Client: The site that interests me has a glutamate beside a patch of alanine-rich helices. The target is a phospholipid transport system transporter-binding protein from Gammaproteobacteria: MSERFTLEHRSDTQARVCGRIDVDNAARALAAGEPLSVARGRLEIDLKDLQSADSVTLAVLLAWSARARRSGGELVYRDVSPRLRSIAHLSDAEGLLGIESRDN

The starting binder is a nanobody: EVQLVESGGRLVRTGGSLRLSCAASGSTISTYTVGWFRQAPGKEREVVALISSSGDTTWHADFVKGRFTISRDNAKNTVYLQMNSLKPEDTAVYYCAAATPYSDYMYWGQGTQVTVSS

The predicted pose of the binder on its target:
Amino acid sequence: MSERFTLEHRSDTQARVCGRIDVDNAARALAAGEPLSVARGRLEIDLKDLQSADSVTLAVLLAWSARARRSGGELVYRDVSPRLRSIAHLSDAEGLLGIESRDN
Amino acid sequence: EVQLVESGGRLVRTGGSLRLSCAASGSTISTYTVGWFRQAPGKEREVVALISSSGDTTWHADFVKGRFTISRDNAKNTVYLQMNSLKPEDTAVYYCAAATPYSDYMYWGQGTQVTVSS
């Protein structure tokens, strides 16, 4: 089992997250968002292969999005798991992730 | 290579306050994202709070929100955890850890014990 998560650009407008964010890598995961580029003003991040869905995982995604907004851009998350969407909803964070609730 | 030493843990009464310090040496902390973590007896370690290298992004776990505040003073090469309204369930060993975007691992301190009595 991989103890790492990865964040990889697939193009100037697309990136992908793989693996698990947990206590053992949470600070590194937060740090990984610092070099993210939103050169085209928007970066899609595919979460299909993100295996974690807890509050620390949400916190990292929110922090990445906040940094992108401060740089004048936006992150758009795709394939957000039902569990992670539920946590974002309970935390009033759905809009910050750029996801739309279908349960409203 | 950064080395971290936590300090400030002690016995306090319920409702009390403490400030934990995470002092860095061997390297400046200013390029590191830092977190506070805790582990109580018989429980798994959990993330308490995170702060970005610039300090412009912070996160706090829900079980400490409104009570604990992470901060940093890069001039003093130190990261803090201010803990207010302490409860017995906050009793744990508290650790800080640091990371950069360019490394595959985190640097951990040795921990400081916080004990909150009834």

Consultant: That glutamate is the target's E34, numbering each chain sequentially rather than by an antibody scheme. It hydrogen-bonds with the binder's T33 and S53. All structures here, and all judgments of whether binding rises, falls or holds, are computed rather than measured.

Client: Is the binder with W59->D and T100->Y worth pursuing?

Consultant: No, it is predicted to bind far worse. W59 in CDR2 rests on the target's V56 and A59, while T100 in CDR3 only grazes the target's R28 and A31. The mutant has no reliable placement. A charge on that nonpolar patch may be costly, but either mutation could be responsible. The start remains the working design.

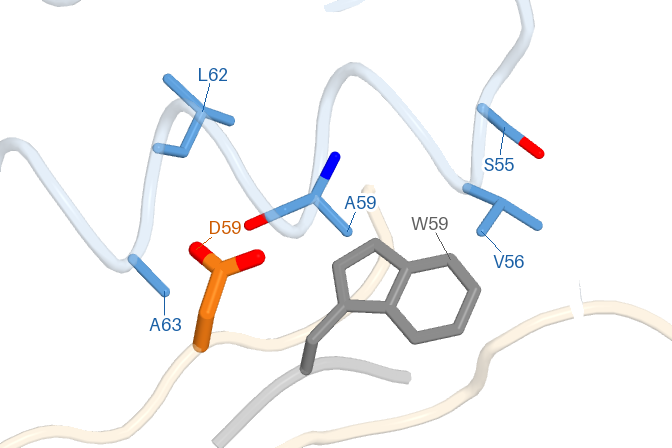
W59->D near the target's V56 and A59, with the old side chain gray, the new one orange and target residues blue. In every panel, a dashed line is a polar contact in that particular model; the text counts only contacts that most of the models share.

Client: Explain what S53->K with W59->L does to binding.

Consultant: Predicted binding is about unchanged, so neither is kept. In CDR2, K53 lies against the target's E34 without serine's hydrogen bonds. L59 leaves the target's V56 and covers its A59, V60 and A63. Position 59 apparently doesn't require an aromatic ring, though a gain and a loss might be cancelling.

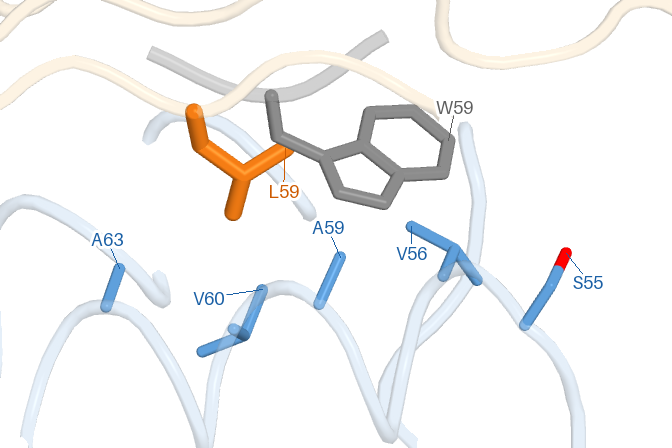
W59->L beside the target's V56, A59, V60 and A63.

Client: Your verdict on T57->D with S103->D?

Consultant: Beneficial, by prediction, and both enter the working design. D57 in CDR2 keeps threonine's contact with the target's A63 and adds a salt bridge to the target's R70. Position 103 in CDR3 only brushes the target's R28 before and after, so the bridge is the likelier explanation.

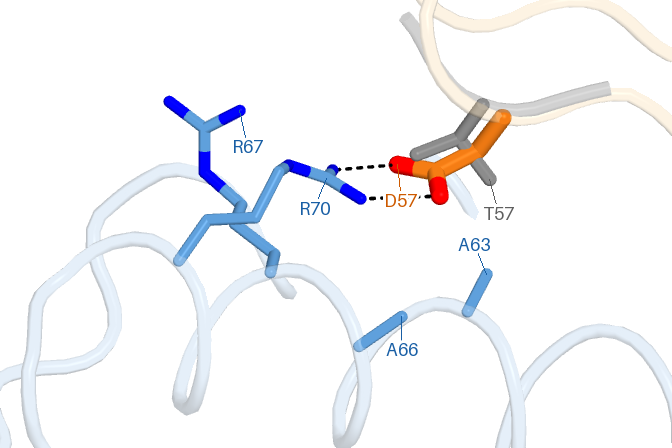
T57->D with the target's A63, R67 and R70.

Client: Does T33->Y with M106->D leave affinity intact?

Consultant: No, predicted affinity drops sharply, and no dependable complex emerges. T33 in CDR1 nestles against the target's A27, L30 and A31 while bonding to its E34. M106 in CDR3 lies along the target's D24, N25 and A27. Tyrosine may crowd the first spot, and aspartate may lose packing at the second.

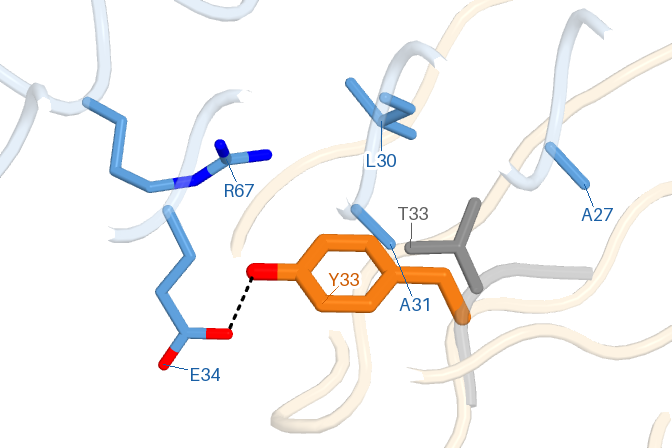
T33->Y among the target's A27, L30, A31 and E34.

Client: Does P101->R with M106->D compromise recognition?

Consultant: Yes, severely in the prediction, which cannot settle on a pose. P101 in CDR3 normally meets the target's A31 and P35. Both mutations put charges where nonpolar side chains pack, and their effects can't be separated.

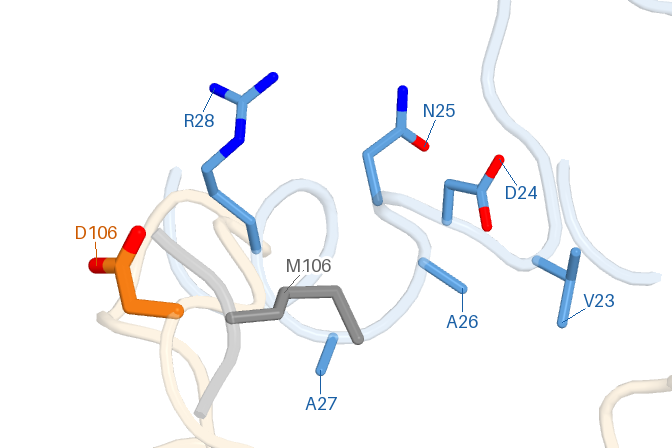
M106->D laid onto the earlier design's pose, near the target's D24, N25, A27 and R28.

Client: How does S52->K with A99->D compare with the working design?

Consultant: It is expected to underperform badly, with no trustworthy docked position. S52 in CDR2 just skims the target's L30 and E34, whereas A99 in CDR3 sits against the target's A27 and R28. That arginine might seem a partner for aspartate, but there may be too little room for either larger, charged residue.

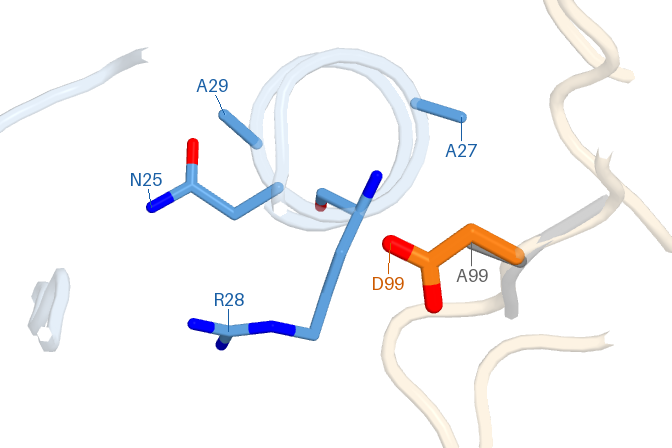
A99->D superimposed on the earlier design's pose, by the target's A27 and R28.

Client: Is A99->G with D103->S worth pursuing?

Consultant: No, modelled binding is far worse and the pose is uncertain. Glycine removes the methyl group that meets the target's A27 and R28, and may loosen CDR3. Serine merely restores the starting residue at a marginal contact, so suspicion falls mainly on glycine.

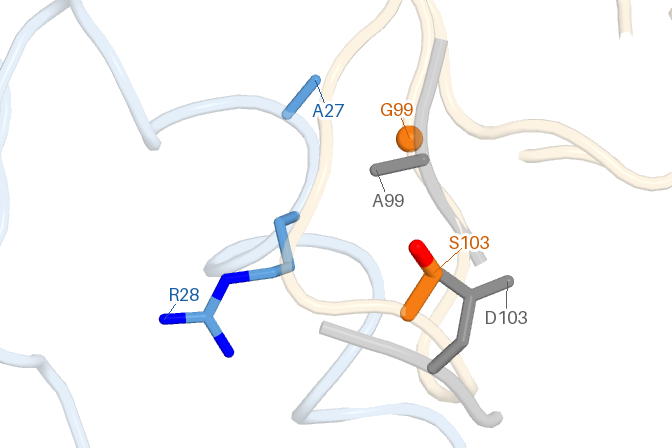
A99->G and D103->S with the target's A27 and R28.

Client: What does T31->D with D103->E do to binding?

Consultant: It enhances predicted binding, and both mutations are carried forward. The contacts don't explain why: position 31 in CDR1 has no steady partner before or after, and E103, like D103, hardly reaches the target's R28.

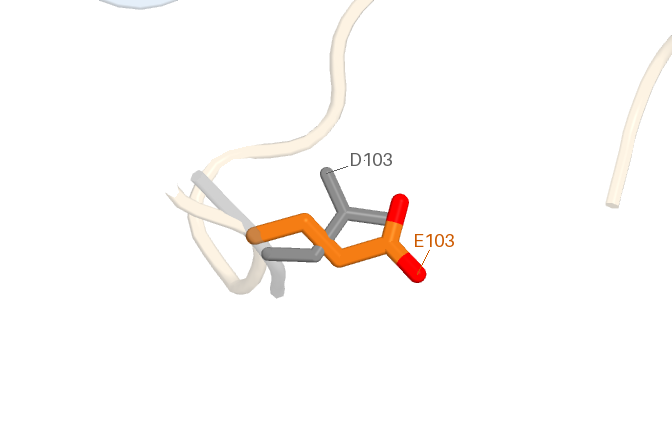
D103->E, with no target residue close enough to draw.

Client: Verdict on P101->L?

Consultant: Strongly detrimental in the prediction, leaving no convincing complex. This single mutation shows that being nonpolar isn't enough here. Proline's compact ring probably fits against the target's A31 and P35 while holding CDR3 in shape.

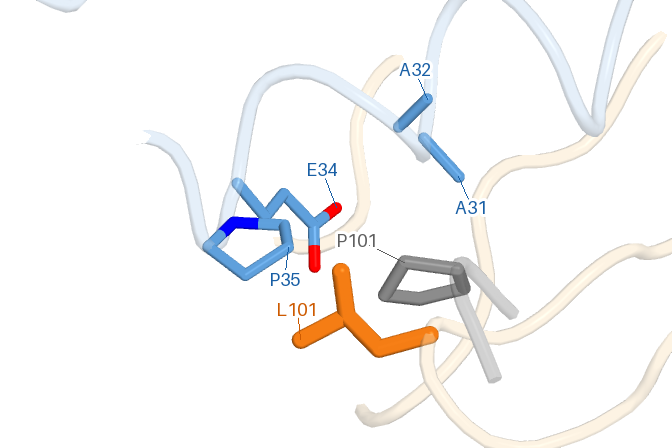
P101->L laid onto the earlier design's pose, beside the target's A31 and P35.

Client: Does T33->W leave affinity intact?

Consultant: No, computed affinity falls steeply, and the binder can't be placed reliably. Threonine fits against the target's A27, L30 and A31 and offers its hydroxyl to the target's E34. Tryptophan lacks that hydroxyl and is probably too large.

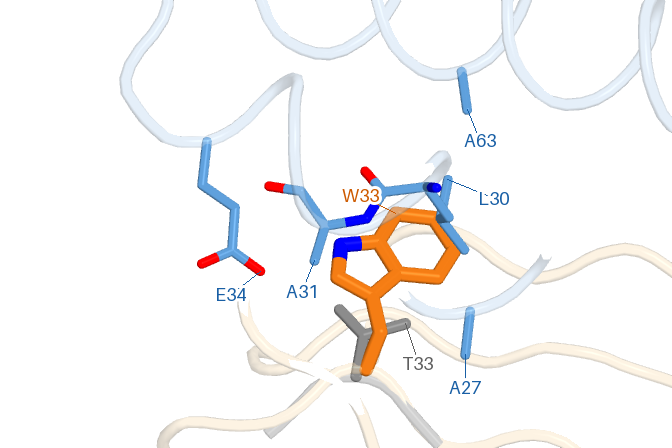
T33->W superimposed on the earlier design's pose, among the target's A27, L30, A31 and E34.

Client: Does L50->V with D57->G compromise recognition?

Consultant: Yes, predicted recognition suffers greatly, with no settled pose. L50 in CDR2 covers the target's A26, A27 and L30, which shorter valine may struggle to reach. Glycine at 57 cannot form the bridge to the target's R70. Either loss could matter.

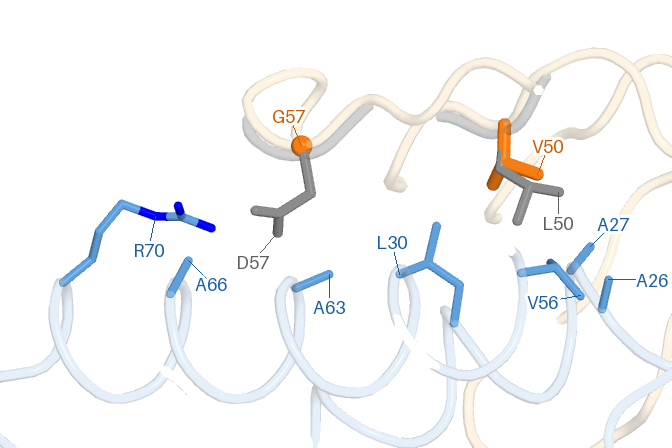
L50->V and D57->G laid onto the earlier design's pose, with the target's A26, A27, L30, A63 and R70.

Client: Evaluate D56->W with A99->G against the working design.

Consultant: It is expected to underperform by a wide margin. D56 in CDR2 grazes the target's R70, and W56 finds no steady partner. G99 retains only a faint touch on the target's A27. The binder shifts: T33 loses the target's A31 and E34, framework V47 moves from the target's V23 to its A59, and M106 gains the target's A26 and a backbone hydrogen bond with its D24. Both designs with G99 fare badly, though neither isolates it.

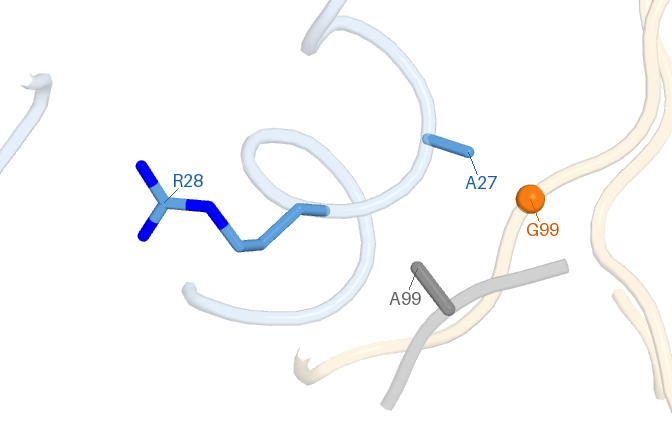
A99->G next to the target's A27 and R28.

Client: Is the W59->I variant worth pursuing?

Consultant: Yes, it is predicted to bind far better and becomes the working design. Tryptophan contacts the target's V56 and A59, whereas isoleucine reaches its L30, A59 and V60, linking two helices. The binder's V47 also trades the target's A26 for V56. A compact aliphatic side chain seems to fit this surface better. Leucine gave no net gain earlier, but it has a different shape and came with S53->K.

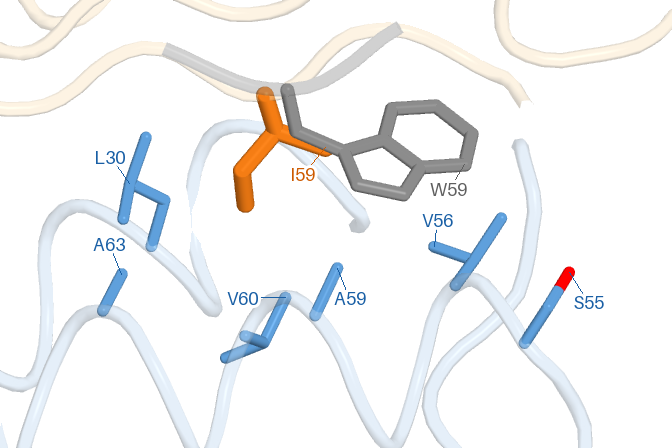
W59->I among the target's L30, V56, A59 and V60.

Client: Explain what Y105->E does to binding.

Consultant: It leaves predicted binding about the same and isn't adopted. Y105 in CDR3 scarcely meets the target's R28, and glutamate makes no steady contact. An opposite charge nearby doesn't guarantee a salt bridge.

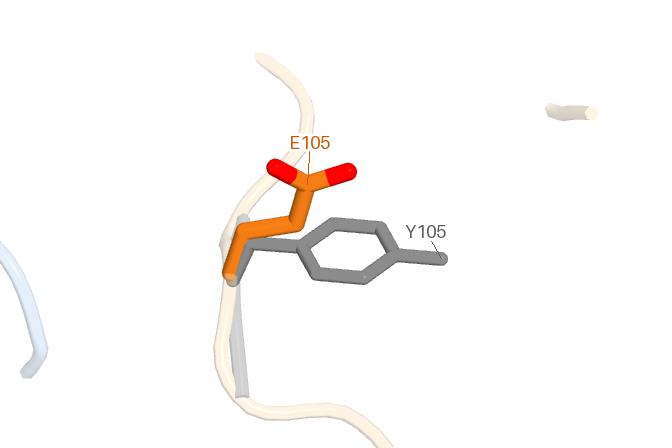
Y105->E, with no target residue near enough to show.

Client: And the verdict on D57->W?

Consultant: Detrimental, by prediction, so D57 stays. Tryptophan keeps the target's A63 and adds its A66, but gives up the bridge to its R70. The binder's D56 picks up that arginine, yet this and the extra packing apparently don't compensate.

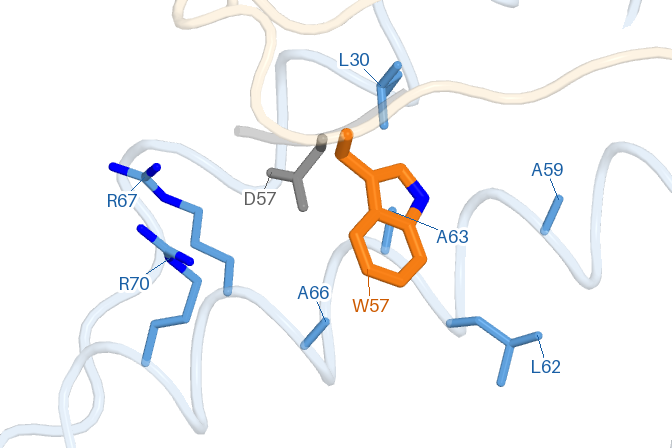
D57->W beside the target's A63, A66 and R70.

Client: Does M106->N leave affinity intact?

Consultant: Yes, expected affinity is about the same, and the working design keeps methionine. Asparagine replaces packing on the target's D24, N25 and A27 with a hydrogen bond to the backbone of that D24, while the binder's V47 loses the target's V56. The new bond may offset the lost packing.

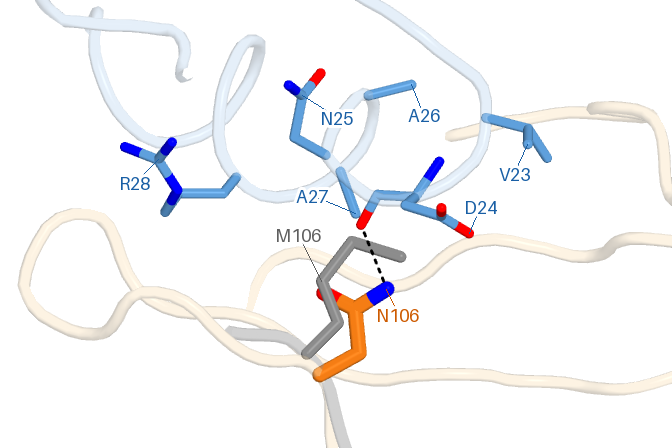
M106->N alongside the target's D24, N25 and A27.

Client: Does S53->G with M106->D compromise recognition?

Consultant: Yes, modelled recognition is weaker. G53 loses the hydrogen bond to the target's E34. D106 abandons methionine's contacts for a salt bridge with the target's R28, and contact with the target's A63 passes from the binder's D57 to I59. Aspartate can therefore be accommodated at 106, but its bridge seems not to cover the combined losses.

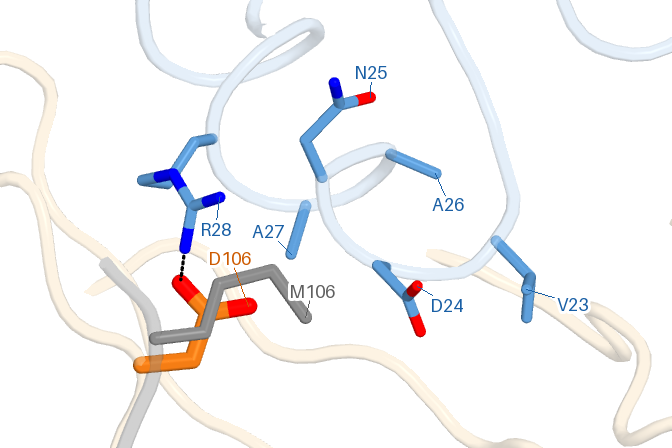
M106->D near the target's D24, N25, A27 and R28.

Client: How does T28->I with T33->Y compare with the working design?

Consultant: It is predicted to fall far short. The binder's position 28 in CDR1 has no steady contact either way. Y33 keeps the target's L30 and A31 but loses its A27, and the hydrogen bonds from binder positions 33 and 53 to the target's E34 both vanish. The binder's P101 and M106 gain packing on the target's E34 and R28, respectively. As with tryptophan, bulk at 33 is the likely problem.

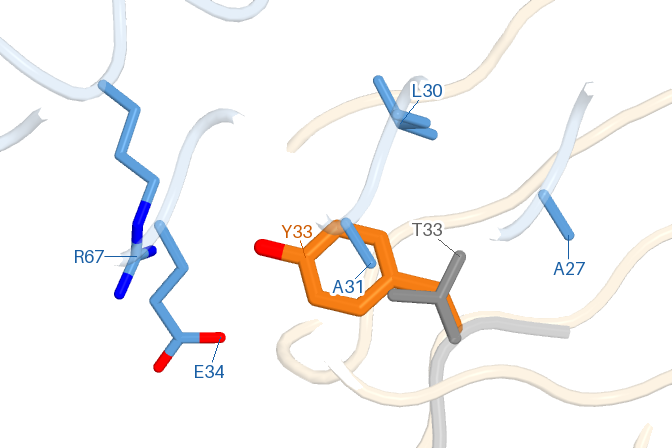
T33->Y with the target's A27, L30, A31 and E34.

Client: Is L50->D with S53->F worth pursuing?

Consultant: No, predicted binding is far worse, without a credible pose. Aspartate puts a charge where leucine covers the target's nonpolar A26, A27 and L30, and phenylalanine removes the hydroxyl that bonds to its E34. Both plausibly hurt.

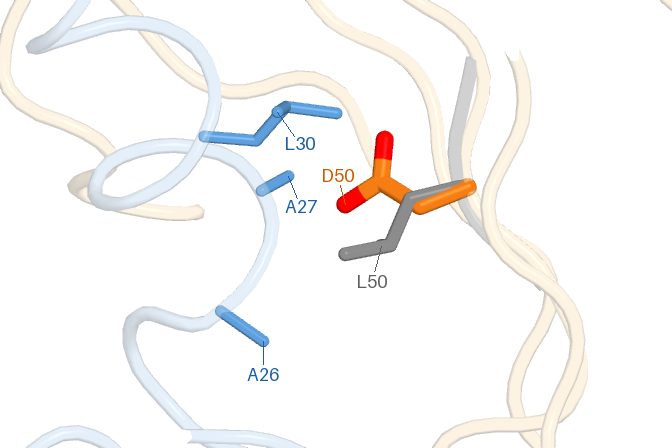
L50->D laid onto the earlier design's pose, facing the target's A26, A27 and L30.

Client: Which design comes out best overall?

Consultant: The one carrying T31->D, T57->D, W59->I and S103->E. It has a confidently modelled interface and is predicted to bind far better than the start: EVQLVESGGRLVRTGGSLRLSCAASGSTISDYTVGWFRQAPGKEREVVALISSSGDDTIHADFVKGRFTISRDNAKNTVYLQMNSLKPEDTAVYYCAAATPYEDYMYWGQGTQVTVSS

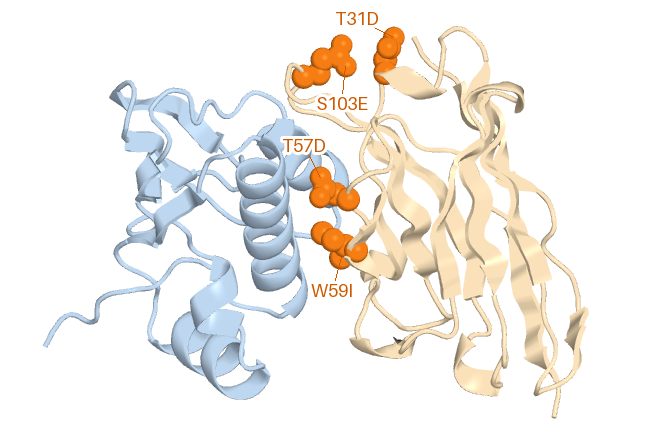
The final complex, with the target pale blue, the binder pale orange and side chains that differ from the start as orange spheres.

Client: So what does this target want from a binder?

Consultant: The predictions favor close nonpolar packing with polar partners around it. The binder's I59 and L50 cover the helical surface around the target's L30, with isoleucine at 59 the clearest single gain. A99 and P101 supply compact contacts from CDR3, and framework F37, R45 and V47 surround the target's V23.

They also favor small hydroxyl residues, T33 and S53, facing the target's E34, and acidic D57 and D104 facing its R70 and R4, though D104 is never varied. Binder position 106 accepts methionine or asparagine, and 105 tolerates glutamate.

They argue against large aromatics at 33, tryptophan at 57 and leucine at 101. With less certainty, since these come only in pairs of mutations, they also disfavor glycine at 99, valine at 50, and aspartate at 50, 59, 99 or 106.